A tryptophan in a loop is the most distinctive residue of this site on the Archease domain-containing protein from Planctomycetales bacterium 4484_123. A histidine follows it, and several acidic residues lie nearby.

Target sequence: MAKHWEMFDHTADAGLAGRGESLCELFEAMAEGLARFICPSPPAEPRETRRVDVEAEDIEALMVEFLSAVLAVIQAEHMVVGPVRVEEASPRAVRARLLAERYDPRRHELAAEVKAITWHKLQVTCENDTWTARVILDI

Starting design, an 80-residue helical minibinder: DEELVEELVKLIREYFPNFSRTEAEDVAYRVIHVVRKYGVKSDEEAIEILEKHMPKFSKRYPEDFKILAKLIAALIKKMQ

Computed backbone of the complex, before any changes:
């Protein structure tokens, strides 16, 4: 199945789920979903690139570290992220490029702020050649 | 796991009293994941594994973290 993401309700927080036919697609879906949750409209002309290269001890830690790094680009570097291109992914490493543009309050409307990517009910699984993940976002 | 998370939150906040409940809960979920996935056979292994997966905590509070790591691992095994 093609890559996909969706939000789901979780009490006072928000849930992000995604899927892909590869780890690359899964990480792309999750990062793009996080970006759209924060800023629902993708950037029209993303002229900048930010690299996110992350390693971790297992795939759950990798997902948390990866999304936390994407979050820092969005909220600490004040970027609006569009397409995410994962060049390499394994259960312990991910290398990605974020196509982005600088945040401009006249052009971009933020729908949410995320305080943290959490470990609560974190899942990363593969069944029948489909990768899925679920994370709870602290908002 | 609600009882285990609650006991871990109490233990974590004893050593890090400035943590909010939410911060302590997230640490609790993380340490449960680590201890269950990798297993822990001894006090030294608890310290090594938890230091590896929580380097910022262990670096900032090296002696308290070693004590906490042993207590966390024992609590998780006892309450499962």
């Amino acid at each position: 199945m093609a890559k996909h993401w969706e939000m789901f309700d979780h009490t006072a927080d928000a849930g992000l789920a995604g899927r892909g036919e590869s780890l690359c697609e899964l990480f792309e879906a999750m990062a793009e979903g996080l970006a759209r949750f924060i800023c629902p409209s993708p950037p029209a002309e993303p002229r900048e690139t930010r690299r996110v290269d992350v390693e971790a001890e297992d795939i759950e830690a990798l997902m948390v570290e990866f999304l936390s790094a994407v979050l820092a680009v969005i909220q600490a570097e004040h970027m609006v992220v569009g397409p995410v291109r994962v060049e390499e992914a394994s259960p312990r490493a991910v290398r990605a490029r974020l196509l982005a543009e600088r945040y401009d309050p006249r052009r971009h409307e933020l729908a949410a702020e995320v305080k943290a990517i959490t470990w609560h009910k974190l899942q990363v699984t593969c069944e029948n050649d489909t990768w899925t993940a679920r994370v709870i976002l602290d908002i | 796991d609600e009882e285990l998370v609650e006991e871990l939150v109490k233990l974590i906040r004893e050593y890090f009293p400035n943590f909010s409940r939410t911060e302590a809960e997230d640490v609790a979920y993380r340490v449960i994941h680590v201890v269950r996935k990798y297993g822990v056979k001894s006090d030294e292994e608890a310290i090594e594994i938890l230091e590896k997966h929580m380097p910022k905590f262990s670096k900032r509070y090296p002696e308290d973290f070693k004590i906490l790591a042993k207590l966390i691992a024992a609590l998780i095994k006892k309450m499962q």

The structures and binding effects described here were predicted by computation, and none was measured.

Trial 1 made the edit D26N in the binder's second helix. The aspartate's contacts were unknown, since the starting design could not be placed reliably on the target. The variant was predicted to bind more strongly than the start, and it became the working design. Asn26 lay against target Thr118 and hydrogen-bonded to the backbone of Trp119. Shedding a negative charge and gaining a hydrogen-bond donor probably suited that backbone.

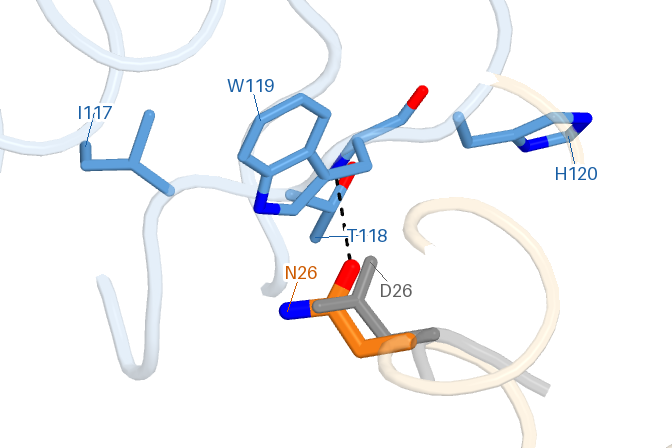
D26N is shown with the old side chain in gray, the new one in orange, and target Ile117, Thr118, Trp119 and His120 in blue. Each close-up shows one of several predicted models, with close polar atoms joined by dashes; some don't hold up in repeat predictions, and the text doesn't count them.

Trial 2, N26K, replaced the asparagine that touched target Thr118 and Trp119. Carrying lysine, the binder was expected to be far weaker than the working design. It had no dependable placement, perhaps because a long, charged side chain could not reproduce the short amide's fit.

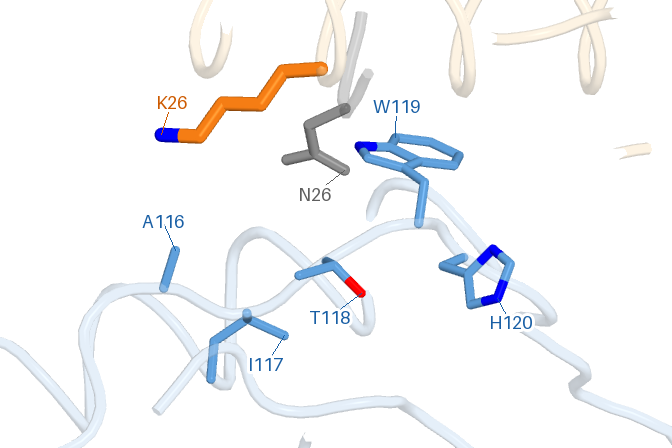
N26K is shown with target Ala116 through His120.

Trial 3, Y38R, changed a second-helix tyrosine that rested against target Asp58 and hydrogen-bonded to it. Predicted affinity came out behind that of the working design. The binding geometry became uncertain, suggesting that a complementary charge was no substitute for the ring.

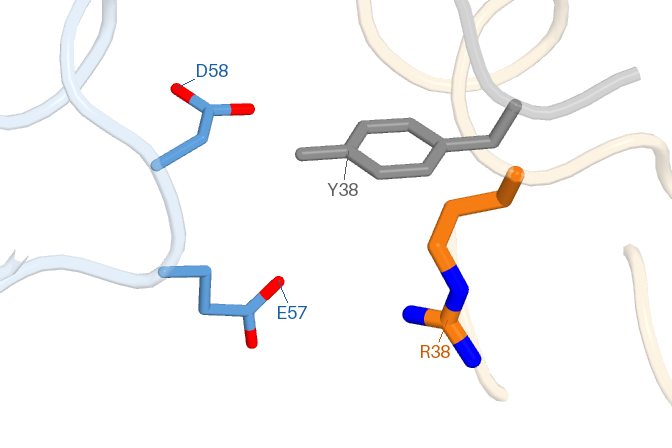
Y38R is shown with target Glu57 and Asp58.

Trial 4, Y38F, removed the hydroxyl from the same tyrosine beside target Asp58. No net effect on modelled binding followed, and the tyrosine stayed. Phe38 still leaned on that aspartate without the hydrogen bond, so the ring seemed to matter more than the hydroxyl.

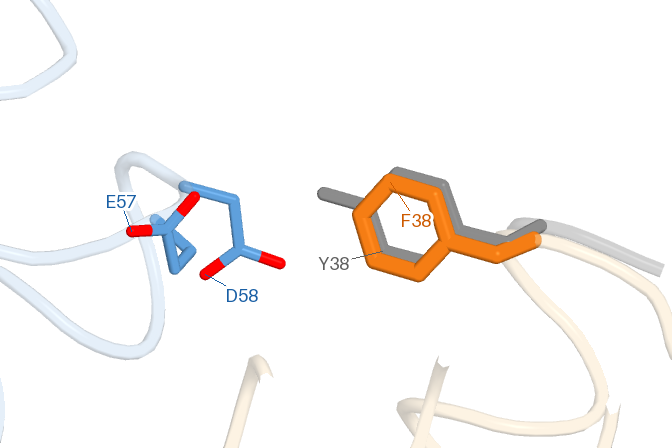
Y38F is shown with target Glu57 and Asp58.

Trial 5 paired Y38F, next to target Asp58, with K52I, which replaced a third-helix lysine lying against target Glu57. With both edits, the binder was predicted to bind less avidly than the working design. Each new side chain only grazed its partner. Since Y38F alone had been neutral, losing the lysine near an acid was the likelier cause, alone or in combination.

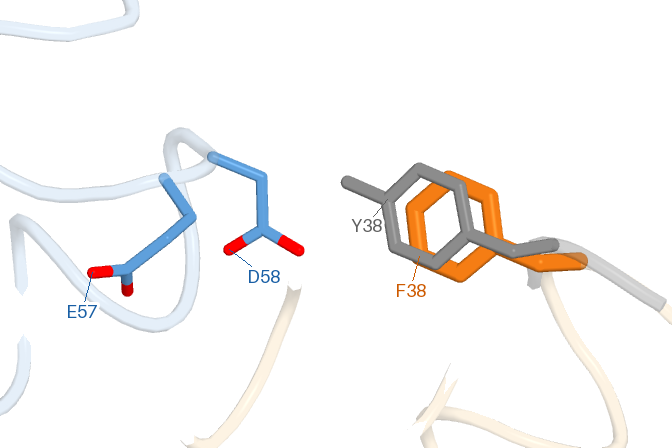
The Y38F edit of this pair is shown with target Glu57 and Asp58.

Trial 6, Y29T, replaced a second-helix tyrosine nestled against target Trp119 and His120. The variant was predicted to show far weaker binding than the working design. No reliable arrangement emerged, presumably because the small threonine could not cover those rings.

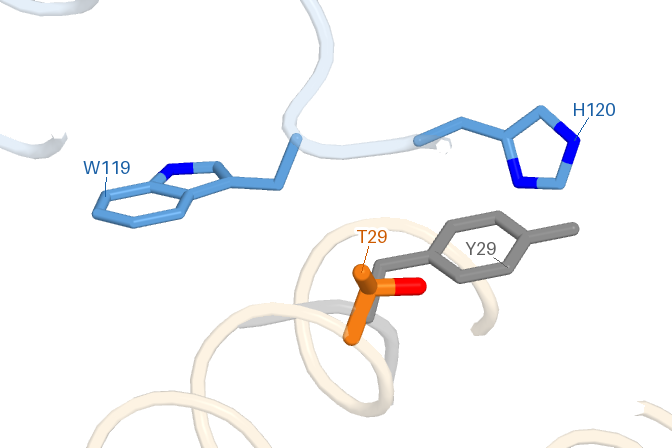
Y29T is shown with target Trp119 and His120.

Trial 7 combined K37S and Y38W in the second helix. Lys37 had formed salt bridges with target Asp58 and Glu60, and Tyr38 had touched the same aspartate. Carrying both, the binder was expected to be weaker than the working design. Its position became uncertain, and either the lost charge or the bulkier ring could have been responsible.

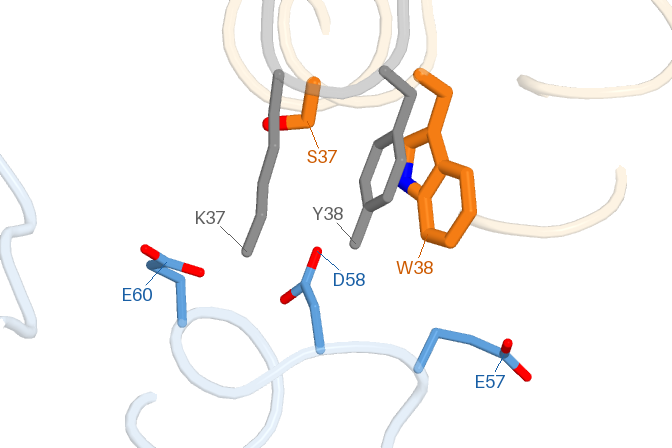
Y38W and K37S are shown with target Glu57, Asp58 and Glu60.

Trial 8 made K52R and P55K. Lys52 had lain against target Glu57, while Pro55, in the binder's fourth helix, had no lasting target contact. Computed affinity came out ahead of the working design's, and both edits were kept. Arg52 only brushed Glu57, but Lys55 formed a salt bridge with it. That charge pair was a plausible source of the gain, though neither edit was tested alone.

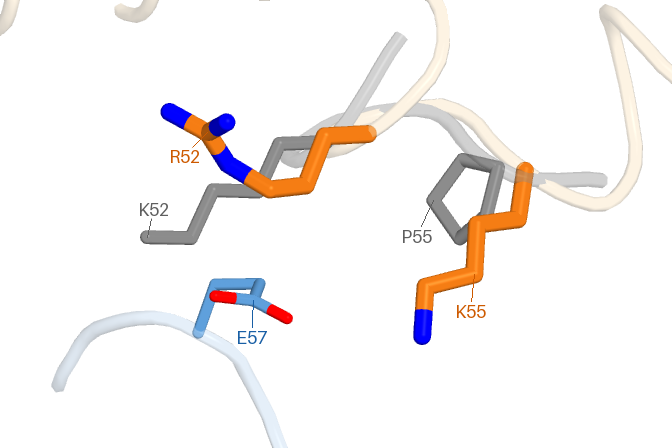
K52R and P55K are shown with target Glu57.

Trial 9 changed the second helix by R30M and K37R. Arg30 had rested on target Trp119, and Lys37 had bridged target Asp58 and Glu60. Modelled binding was impaired relative to the working design. Met30 still met the tryptophan, but Arg37 paired only with Glu60, and binder His33 lost a hydrogen bond to Asp58. Arginine may have fitted between the acids less well, although the methionine could also have contributed.

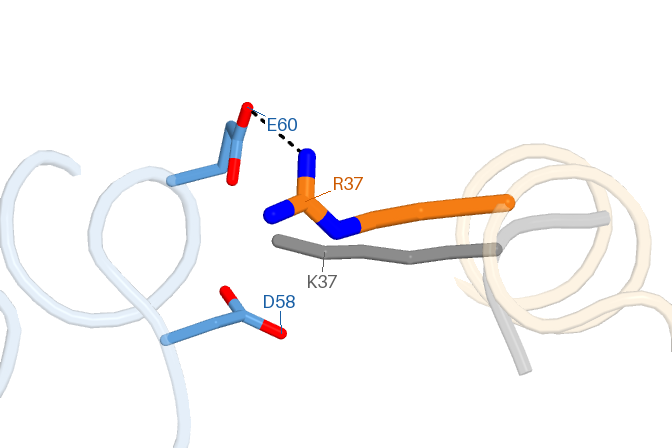
K37R is shown with target Asp58 and Glu60.

Trial 10, Y29N, returned to the tyrosine against target Trp119 and His120. With asparagine, the binder was predicted to hold the target less avidly than the working design did. Asn29 touched both rings, but binder Asn26 lost a hydrogen bond to the backbone of target Ile117. The tyrosine may therefore have helped position the neighbouring turn of helix.

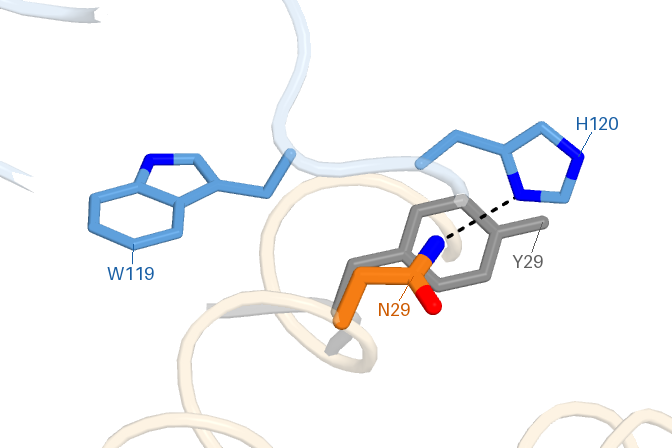
Y29N is shown with target Trp119 and His120.

Trial 11 joined R30F and K37A, replacing the arginine on target Trp119 and the lysine between target Asp58 and Glu60. The variant was expected to bind far more weakly than the working design. It could not be placed with confidence. Alanine's inability to form salt bridges offered a likely reason, but its effect could not be separated from the phenylalanine's.

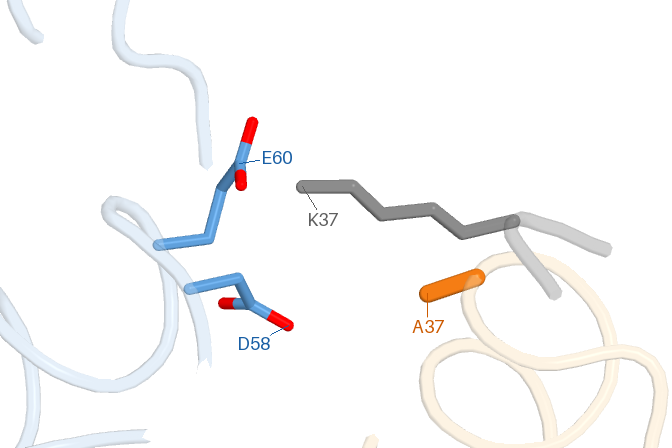
K37A is shown with target Asp58 and Glu60.

Trial 12 made Y29R and K55S, altering the tyrosine against target Trp119 and His120 and the lysine paired with target Glu57. Carrying these edits, the binder was predicted to be far weaker than the working design. Arg29 touched both rings and hydrogen-bonded to His120, and binder Thr22 gained contact with target Asp138, while Ser55 had no steady partner. The additions apparently failed to offset losing the aromatic ring, the salt bridge or both.

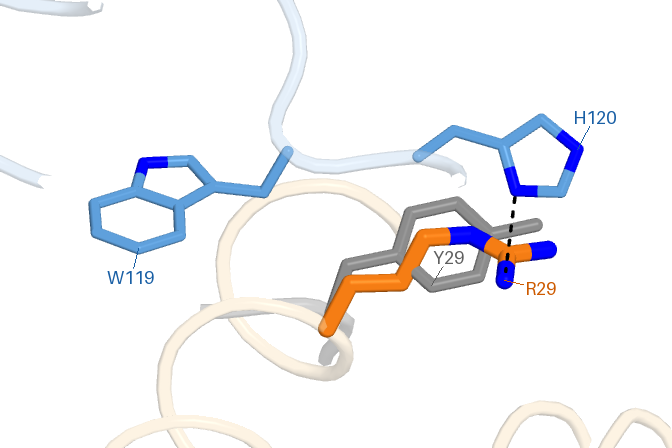
Y29R is shown with target Trp119 and His120.

Trial 13, H53F, replaced a third-helix histidine that touched target Glu57. Predicted affinity came out ahead of the working design's, and the edit was carried forward. Phe53 reached across target Glu57, Asp58 and Ala61. Its larger, nonpolar ring probably fitted better against the alanine and the carbon portions of the acids.

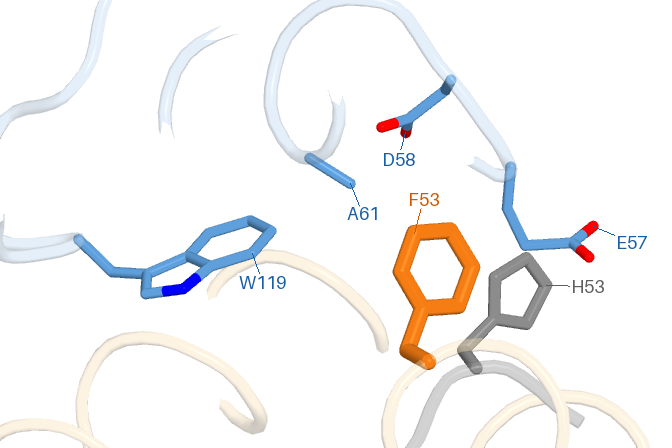
H53F is shown with target Glu57, Asp58, Ala61 and Trp119.

Trial 14 changed the binder by R30K and F57L. Arg30 had lain on target Trp119, whereas the binder's Phe57, in the fourth helix, had no persistent target contact. Modelled binding was enhanced, and both edits joined the working design. Lys30 stayed against the tryptophan and Leu57 found no steady partner, so the contacts did not explain the gain.

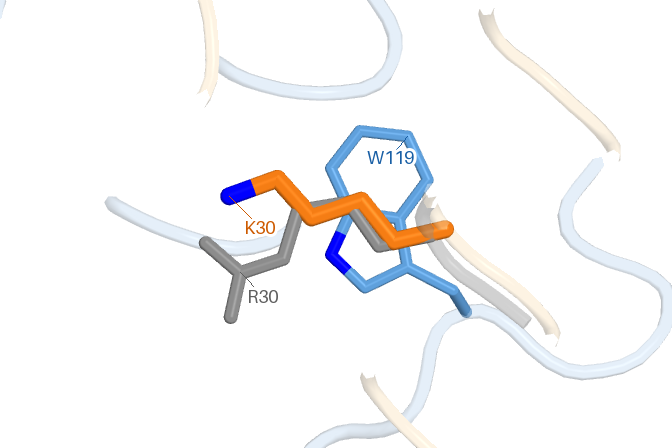
R30K is shown with target Trp119.

Trial 15 combined Y29G and H33R in the second helix. Tyr29 had covered target Trp119 and His120, and His33 had sat against target Glu60 and Trp119. With this pair, the binder was expected to bind far less avidly than the working design. No trustworthy complex emerged. Glycine removed the ring and may have loosened the helix, while the arginine's share remained unknown.

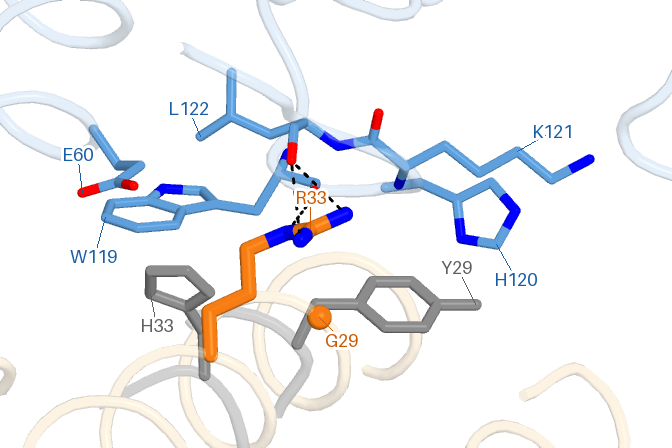
H33R and Y29G are shown with target Glu60 and Trp119 through Leu122.

Trial 16, D1E, lengthened the binder's first residue, which sat in a loop without regular target contact. The variant was predicted to bind on par with the working design and was not adopted. The glutamate also lacked a steady partner, which probably explained the neutral result.

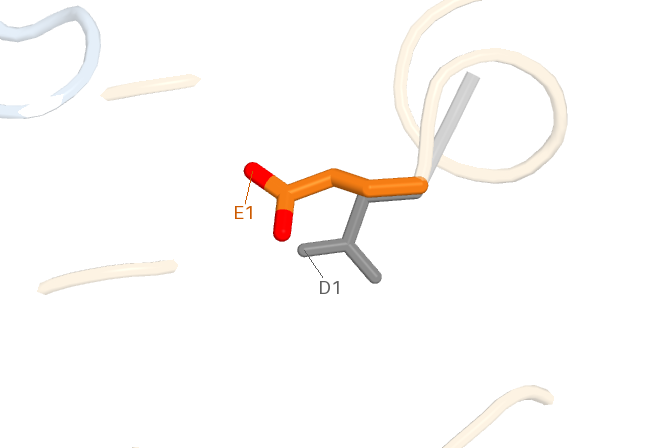
D1E is shown, with no target residue near enough to draw.

Trial 17, S58A, changed a fourth-helix serine that had no sustained contact with the target. Carrying alanine, the binder was expected to bind about as well as the working design, and the serine stayed. The alanine likewise did not engage the target, suggesting that the hydroxyl mattered little.

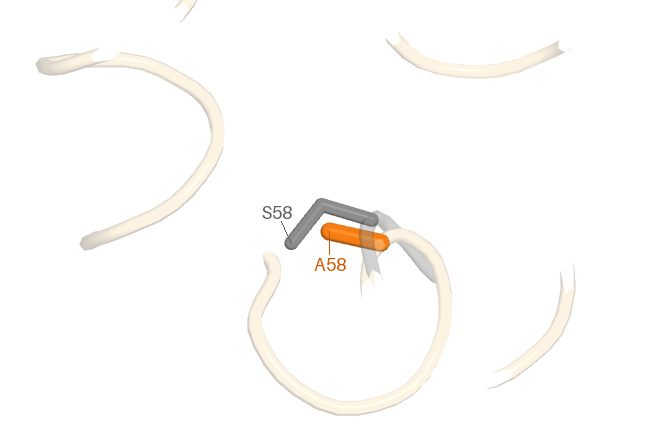
S58A is shown, with no target residue close enough to appear.

The best design overall came from trial 14 and carried D26N, R30K, K52R, H53F, P55K and F57L. It was predicted to bind far better than the start, with a confidently modelled interface.

Final sequence: DEELVEELVKLIREYFPNFSRTEAENVAYKVIHVVRKYGVKSDEEAIEILERFMKKLSKRYPEDFKILAKLIAALIKKMQ

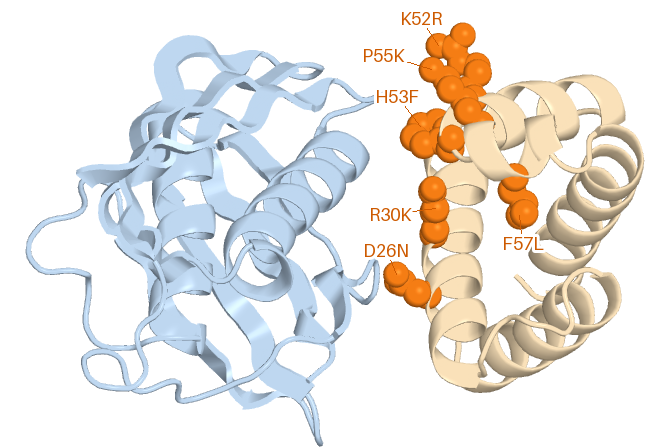
The final complex is shown with the target in pale blue, the binder in pale orange and the side chains that differ from the start as orange spheres.

Around the target's tryptophan loop, the predictions favored a short, neutral amide at binder position 26, able to hydrogen-bond to the backbone, and tyrosine at 29, against target Trp119 and His120. Binder Lys30 and His33 also flanked the tryptophan, though neither was tested in isolation.

At the acidic patch, they favored lysine at binder position 37, bridging target Asp58 and Glu60, with tyrosine or phenylalanine at 38 and phenylalanine at 53. Binder Arg52 and Lys55 both formed salt bridges with target Glu57 in the final model, although Arg52 also lay near the like charge of target Arg92.

The predictions argued against aspartate or lysine at binder position 26, nonaromatic replacements at 29 and arginine at 38. On the less direct evidence of paired edits, they also discouraged replacing Lys37, even with arginine, and removing the positive charge at 52 or 55.